# Nanobody substitutions against a Thalassospira SmpA/OmlA domain protein

The target was a lipoprotein SmpA/OmlA domain-containing protein from Thalassospira, and the binder was a nanobody (VHH).

Target sequence: MPPHVKAIIAPLLAILLISCDDGTGYYREKINELVPIGTTEQVTLEEVTGIGWIYTYDPLDNSYLVYDPKQNENTFVRVGIKIYLDDQRKVKNINIRSFANFM

Starting nanobody: QVKLQESGGGLVQPGGSLRLSCASSVPVTSFNFVGWYRQAPGKQRELVAGIYSSGGTDYADSVKGRFTISRDDAKNTVFLQMNSLTTEDTAVYYCNALYLIAGFGLDYWGQGTQVTVSS

The site comprised strands carrying target residues such as Ile54, Tyr67, Arg78, Lys82 and Phe99, and loops carrying Gly52, Pro69, Lys70, Glu73 and Asn74. Numbering runs sequentially along each chain, without an antibody scheme.

All structures were computed, and each binding verdict is a prediction from a modelled interface, not a measurement. The starting nanobody, which had no reliable placement on the target, was the first incumbent (the best design so far).

## 1. Asn96Lys

When Asn96Lys was made in the binder, predicted binding went down. This CDR3 substitution added a positive charge, but neither model was settled enough for contacts to explain the result. The start remained the incumbent.

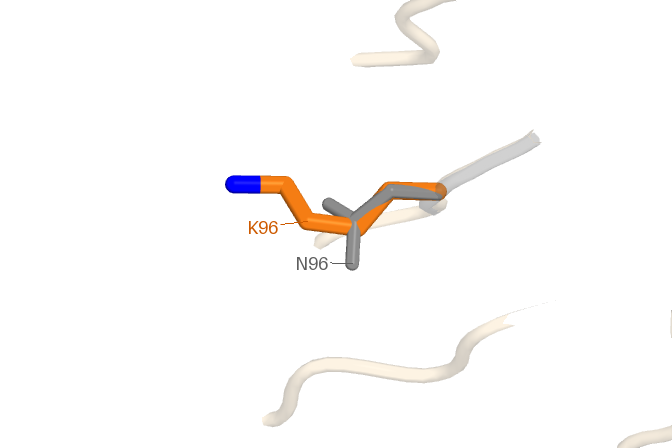
Asn96Lys with the earlier binder overlaid on the new pose, old side chain gray and new orange; target residues, blue in the close-ups, are too distant to appear here. These views use one predicted model apiece and draw its polar contacts as dashes; the discussion ignores those that don't recur across predictions.

## 2. Asn96Lys and Gly103Asp

Bearing Asn96Lys and Gly103Asp, the binder was predicted to bind more strongly. A credible pose emerged in which CDR3 Lys96 formed a salt bridge with target Glu73. Binder Asp103 lay against target Lys82 and paired its charge with both Lys82 and Arg97. Since Lys96 alone had lost ground, Asp103 made the difference in this background, plausibly by anchoring the loop. Both were carried forward.

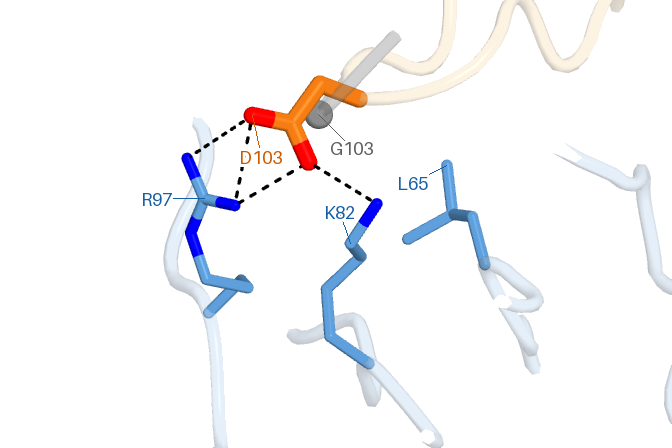
Gly103Asp with target Leu65, Lys82 and Arg97.

## 3. Phe33Val and Lys96Asp

The Phe33Val/Lys96Asp variant probably bound worse, according to the model. In the incumbent, CDR1 Phe33 rested on target Pro69 and binder Lys96 paired with target Glu73. The variant had no dependable pose. Either losing the ring or facing Glu73 with another acid could have been responsible.

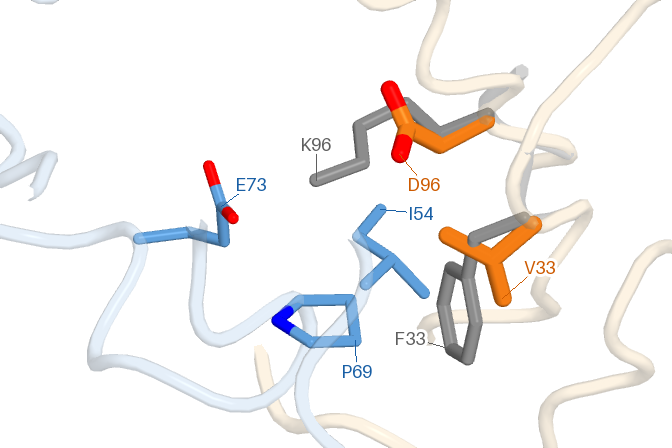
Phe33Val and Lys96Asp overlaid on the earlier pose, with target Ile54, Pro69 and Glu73.

## 4. Leu106Phe

With Leu106Phe, predicted binding went up. Neither side chain at this CDR3 position held a consistent target contact, and the only new interaction brought binder Lys96 near the like charge of target Arg78. The contacts did not explain the gain, though the ring may have influenced the loop's shape. Phe106 joined the incumbent.

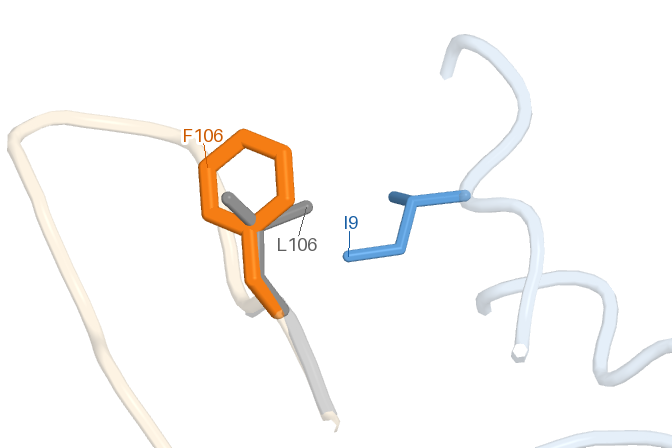
Leu106Phe with target Ile9, the earlier binder overlaid on the new pose.

## 5. Ala102Leu and Asp103Asn

Bearing Ala102Leu and Asp103Asn in CDR3, the binder was expected to bind less strongly. Leu102 lay against target Asp58 as alanine had, and binder Leu100 gained contact with target Leu65. Asn103, however, offered only a hydrogen bond to target Lys82 in place of the salt bridges to Lys82 and Arg97. Uncompensated loss of that pairing was a plausible cause, although the bulkier leucine could not be excluded.

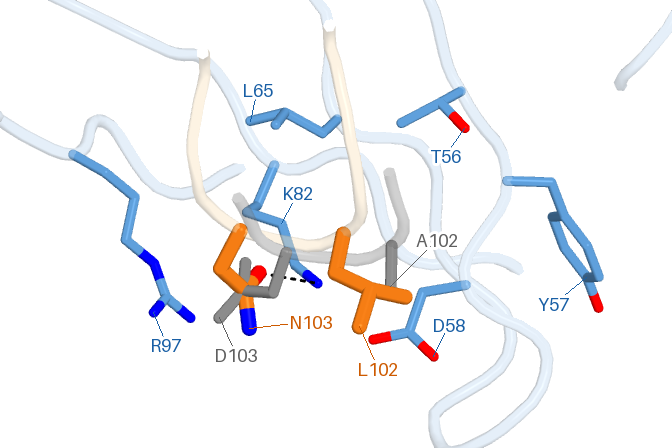
Ala102Leu and Asp103Asn with target Asp58, Leu65, Lys82 and Arg97.

## 6. Phe33Lys

The Phe33Lys variant was predicted to bind far worse. The CDR1 ring that had covered target Pro69 became a flexible, charged chain, and the binder could no longer be placed reliably. Aromatic faces sit well against proline rings, so this lone substitution suggested that the nonpolar contact mattered.

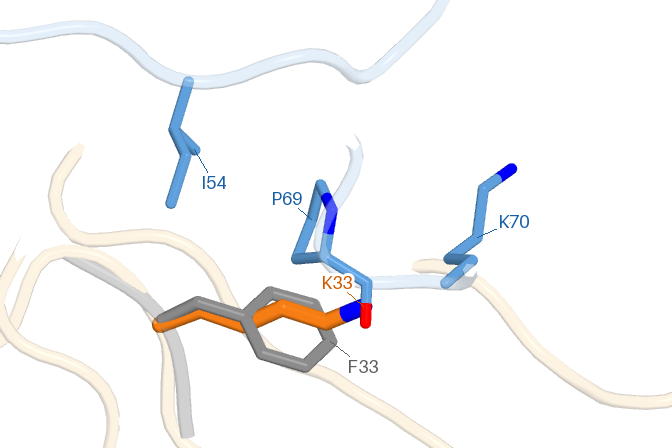
Phe33Lys overlaid on the earlier pose, with target Ile54, Pro69 and Lys70.

## 7. Tyr52Arg

When Tyr52Arg was made, computed binding fell sharply. CDR2 Tyr52 had hydrogen-bonded to the backbone of target Gly52 while nestling against Gly52, Ile54 and Pro69. Arginine made no lasting contact, and the binder adopted another pose. This largely nonpolar patch probably suited a ring with a polar tip better than a charged chain.

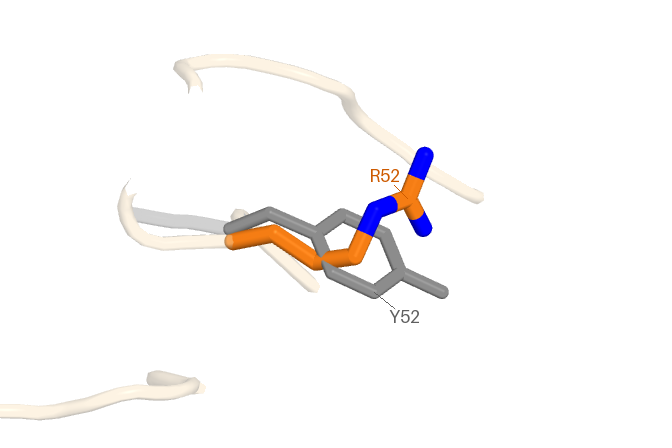
Tyr52Arg with the earlier binder overlaid on the new pose and no target residue near enough to draw.

## 8. Asp103Leu and Gly105Glu

Bearing Asp103Leu and Gly105Glu, the binder was predicted to bind much less strongly. No trustworthy pose remained. Leucine could not reproduce the salt bridges to target Lys82 and Arg97, while glutamate added bulk and charge at a CDR3 glycine that had made no regular contact. Their effects could not be separated.

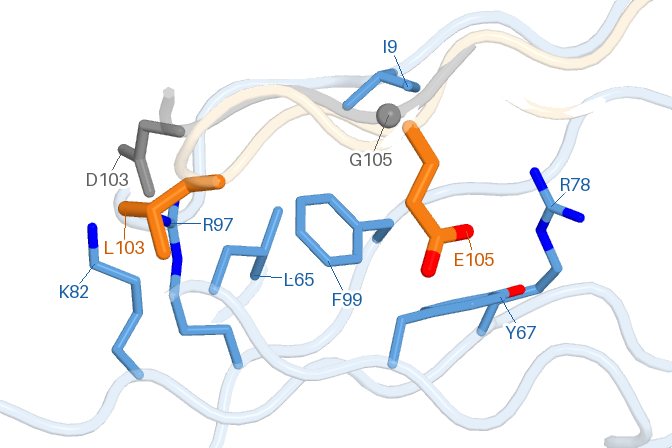
Asp103Leu and Gly105Glu overlaid on the earlier pose, with target Tyr67, Lys82, Arg97 and Phe99.

## 9. Tyr52Asp and Gly105Thr

The Tyr52Asp/Gly105Thr variant bound far worse in the model. Its placement was uncertain. Aspartate lacked the ring that had spanned target Gly52, Ile54 and Pro69, a loss consistent with variant 7. Branched threonine may also have restricted CDR3 where glycine had allowed flexibility.

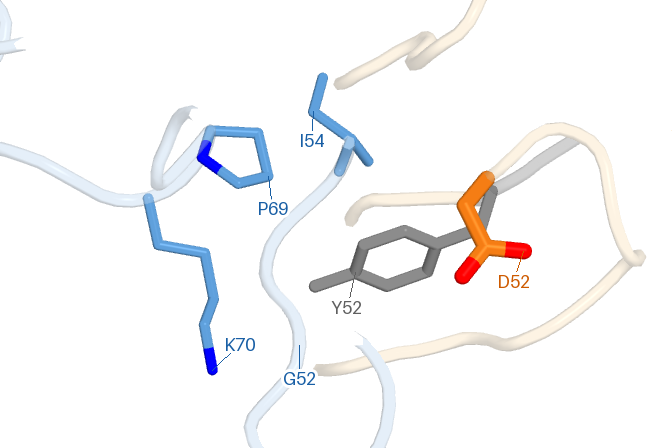
Tyr52Asp overlaid on the earlier pose, with target Gly52, Ile54, Pro69 and Lys70.

## 10. Asp103Tyr and Phe104Ile

With Asp103Tyr and Phe104Ile, predicted binding dropped steeply. The model gave no convincing pose. Tyrosine removed the charge facing target Lys82 and Arg97. Binder Phe104 had only grazed target Leu65, but it might have supported the CDR3 loop, so either substitution could have contributed.

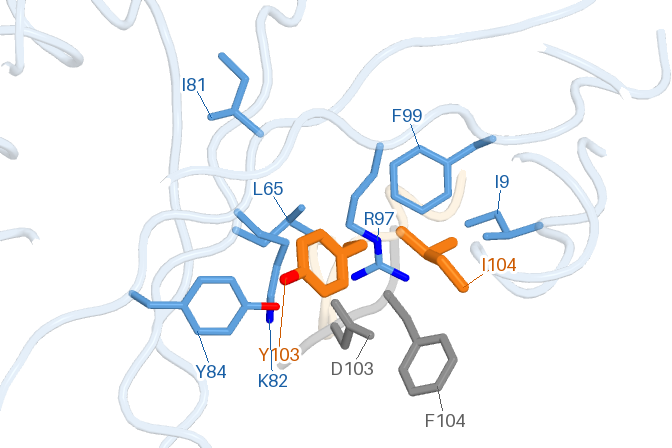
Asp103Tyr and Phe104Ile overlaid on the earlier pose, with target Leu65, Lys82, Arg97 and Phe99.

## 11. Asp103Gln and Gly105Met

Bearing Asp103Gln and Gly105Met, the binder was predicted to bind much more strongly. Gln103 gave up the salt bridges and merely brushed target Asp58, Leu65, Lys82, Arg97 and Phe99. Binder Lys96 lost its packing against target Glu73 but kept their charge pair. Met105 settled against target Tyr67 and Phe99, where glycine had held no contact.

Methionine's flexible, sulfur-containing chain fits well against aromatic rings, and that packing may have outweighed the lost salt bridges, although neither substitution was tested alone. Both entered the incumbent.

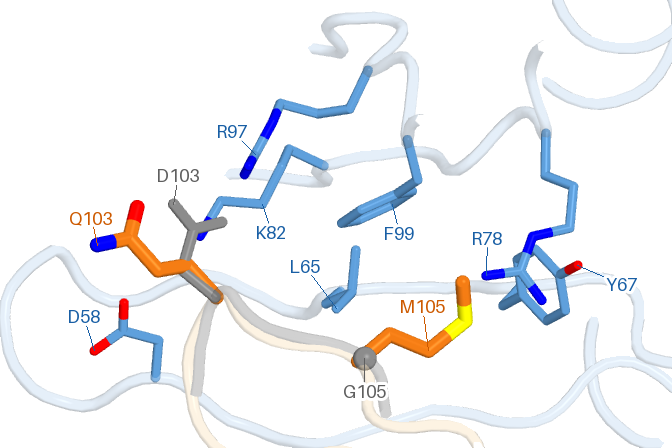
Asp103Gln and Gly105Met with target Leu65, Tyr67, Lys82, Arg97 and Phe99.

## 12. Asp58Asn and Leu98Phe

The Asp58Asn/Leu98Phe variant was expected to bind far worse. The binder's Asp58, in CDR2, had formed a salt bridge with target Lys70, which neutral asparagine scarcely reached. CDR3 Phe98 met target Ile54, Tyr67 and Pro69 just as leucine had. The lost charge pair was the visible change, but crowding by the larger ring remained possible.

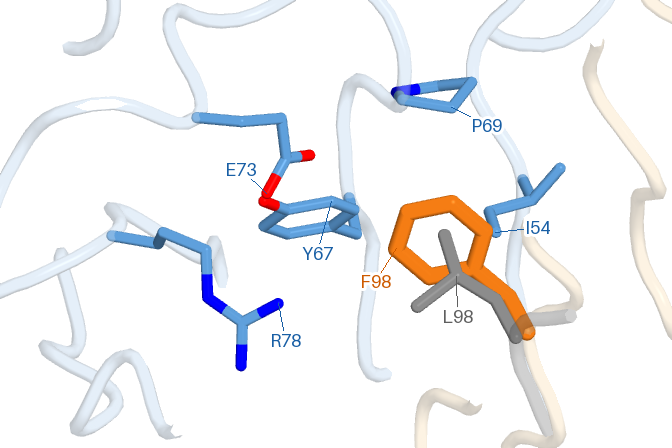
Leu98Phe with target Ile54, Tyr67 and Pro69.

## 13. Phe33Leu and Asp107Leu

When Phe33Leu and Asp107Leu were made, modelled binding went down markedly. In the incumbent, Phe33 lay on target Ile54 and Pro69, and CDR3 Asp107 paired with target Arg78 despite the nearby acid Glu73. The variant docked differently, with Leu33 against target Ala100 and Met103, and Leu107 against that same methionine. These nonpolar contacts apparently did not replace the original ones.

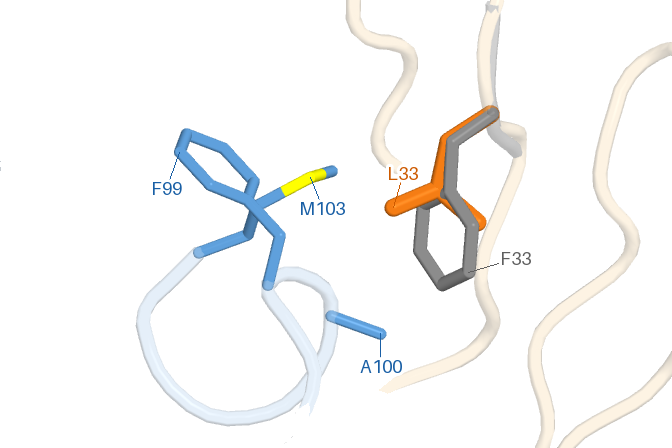
Phe33Leu with target Phe99, Ala100 and Met103, the earlier binder overlaid on the new pose.

## 14. Phe33Val and Leu98Val

Bearing Phe33Val and Leu98Val, the binder was predicted to bind far more weakly. Its pose became unreliable. Both original residues had touched target Ile54 and Pro69, with Leu98 also reaching target Tyr67. The valines were still hydrophobic, but together were probably too short to cover that surface.

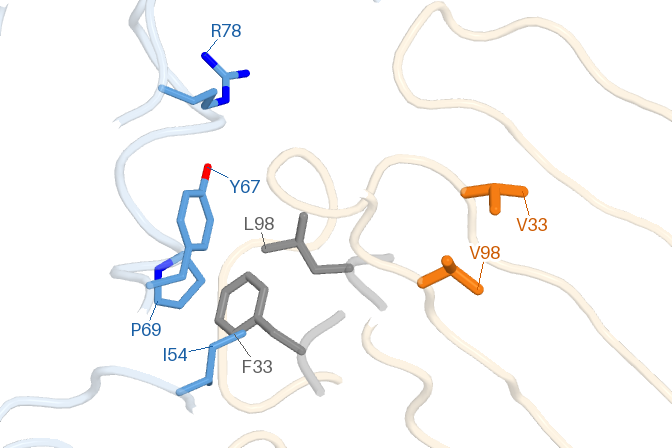
Phe33Val and Leu98Val with target Ile54, Tyr67, Pro69 and Arg78.

## 15. Phe33Ile and Asp58Tyr

The Phe33Ile/Asp58Tyr variant probably bound far worse, by prediction. The pose shifted, and neither new residue kept hold of the target. The pair had removed both the ring over target Ile54 and Pro69 and the acid beside target Lys70, so either loss could have mattered.

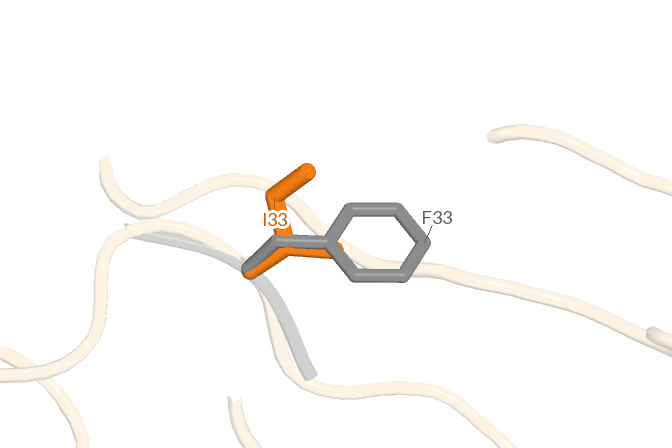
Phe33Ile with the earlier binder overlaid on the new pose and no target residue within drawing range.

## 16. Asn32Arg and Asp107Asn

With Asn32Arg and Asp107Asn, computed binding declined greatly. CDR1 Arg32 preserved asparagine's contact with target Ile54 and its hydrogen bond to the target's Tyr55 backbone. Asn107 lost the salt bridge and only skimmed target Glu73 and Arg78.

Elsewhere, binder Lys96 gained packing against Glu73 and no longer sat close to Arg78, and binder Leu100 reached target Leu65. These seemingly helpful shifts left the lost salt bridge as the likelier cause, though arginine's added charge was not ruled out.

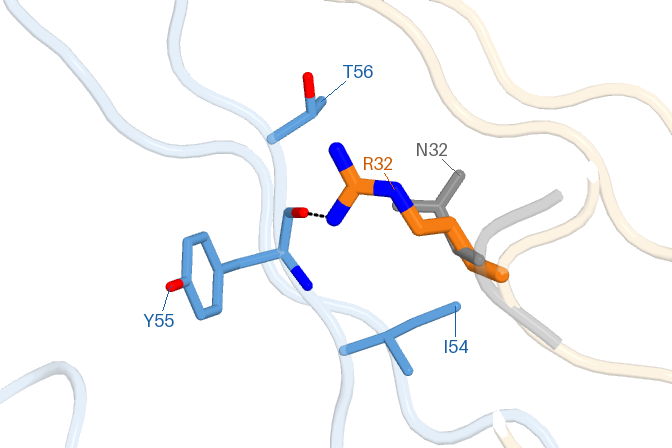
Asn32Arg with target Ile54, Tyr55 and Thr56.

## 17. Phe33Glu

Bearing Phe33Glu, the binder was expected to bind much less strongly. A carboxylate replaced the ring over target Ile54 and Pro69, and no stable placement emerged. Charges of both signs had now fared badly here, suggesting a need for broad nonpolar contact.

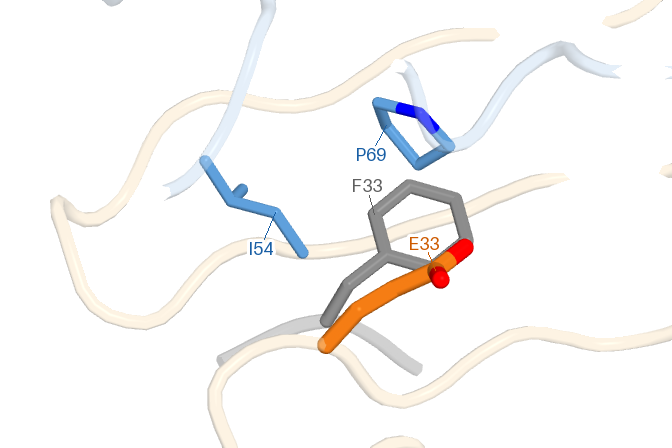
Phe33Glu with target Ile54 and Pro69.

## 18. Leu100Arg and Ala102Leu

The Leu100Arg/Ala102Leu variant was predicted to bind far worse. CDR3 Leu100 had lain along target Ile54, Tyr55 and Thr56, with a backbone hydrogen bond to Thr56, while Ala102 touched target Asp58. The variant lacked a credible pose. Leu102 had been compatible with docking in variant 5, which pointed tentatively to arginine disrupting the fit along the strand.

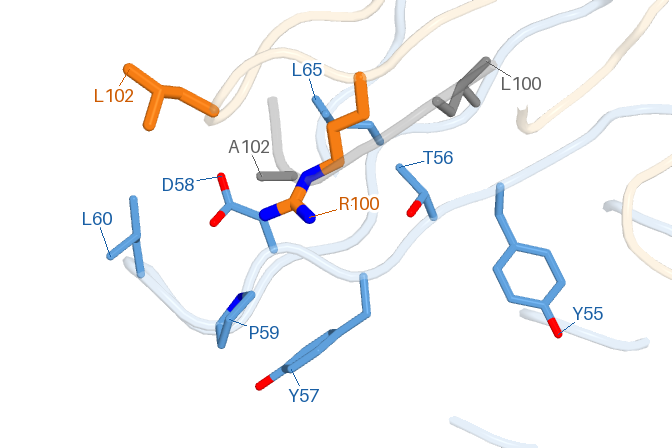
Leu100Arg and Ala102Leu with target Tyr55, Thr56, Asp58 and Leu65.

## 19. Lys96Asp and Gln103Tyr

When Lys96Asp and Gln103Tyr were made, predicted binding fell a long way. Asp96 hydrogen-bonded to target Asn72, replacing lysine's salt bridge to target Glu73. Tyr103 exchanged glutamine's glancing contacts for a hydrogen bond to target Asp61 and packing against target Lys82.

In the framework, Tyr37 gained contacts with target Pro69 and Asn72, and Arg45 with target Glu73, but binder Gln44 and Arg45 both released target Asn74. Binder Asn32 also lost its packing against target Ile54. Charge reversal beside Glu73 may have driven this rearrangement, though its effect was not isolated.

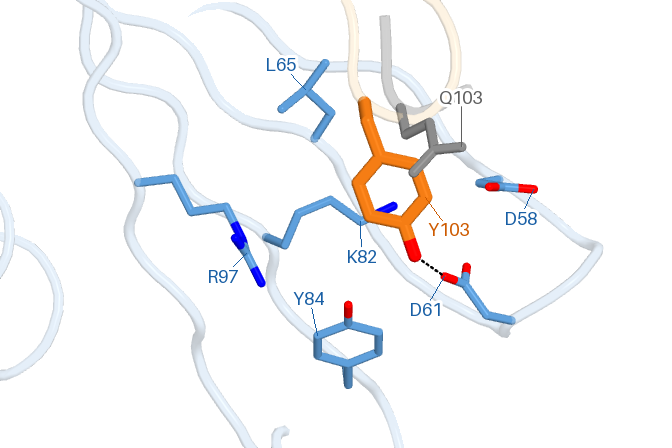
Gln103Tyr with target Asp58, Asp61, Lys82 and Arg97.

## The resulting design

Variant 11 was the best overall, with a confidently modelled interface and far better predicted binding than the start. It carried Asn96Lys, Gly103Gln (by way of aspartate), Gly105Met and Leu106Phe.

Final nanobody: QVKLQESGGGLVQPGGSLRLSCASSVPVTSFNFVGWYRQAPGKQRELVAGIYSSGGTDYADSVKGRFTISRDDAKNTVFLQMNSLTTEDTAVYYCKALYLIAQFMFDYWGQGTQVTVSS

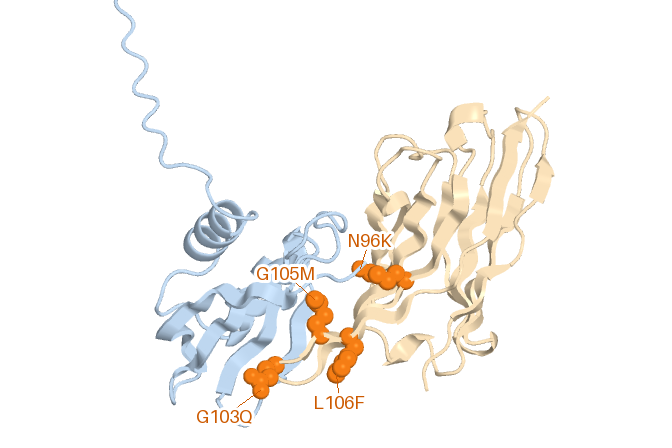
The whole final complex, with the target pale blue, the binder pale orange and side chains that differ from the start as orange spheres.

## What this target wants from a binder

The predictions favored broad nonpolar coverage of target Ile54 and Pro69 by binder Phe33, Tyr52 and Leu98. Single substitutions supported the rings at 33 and 52 most directly. Binder Leu100 extended the interface along the strand to target Thr56, and flexible Met105 reached target Tyr67 and Phe99.

Around that core, the models favored complementary charges: binder Asp58 with target Lys70, binder Lys96 with target Glu73, and binder Asp107 with target Arg78. That evidence came from paired substitutions. Charge at binder position 103 was dispensable when glutamine accompanied Met105, and Phe106 was favored without any consistent target contact.

The predictions argued against charged residues at binder positions 33 and 52. With less certainty, they also disfavored smaller aliphatic chains at 33, an acid at 96, arginine at 100, and removal of the acids at 58 and 107.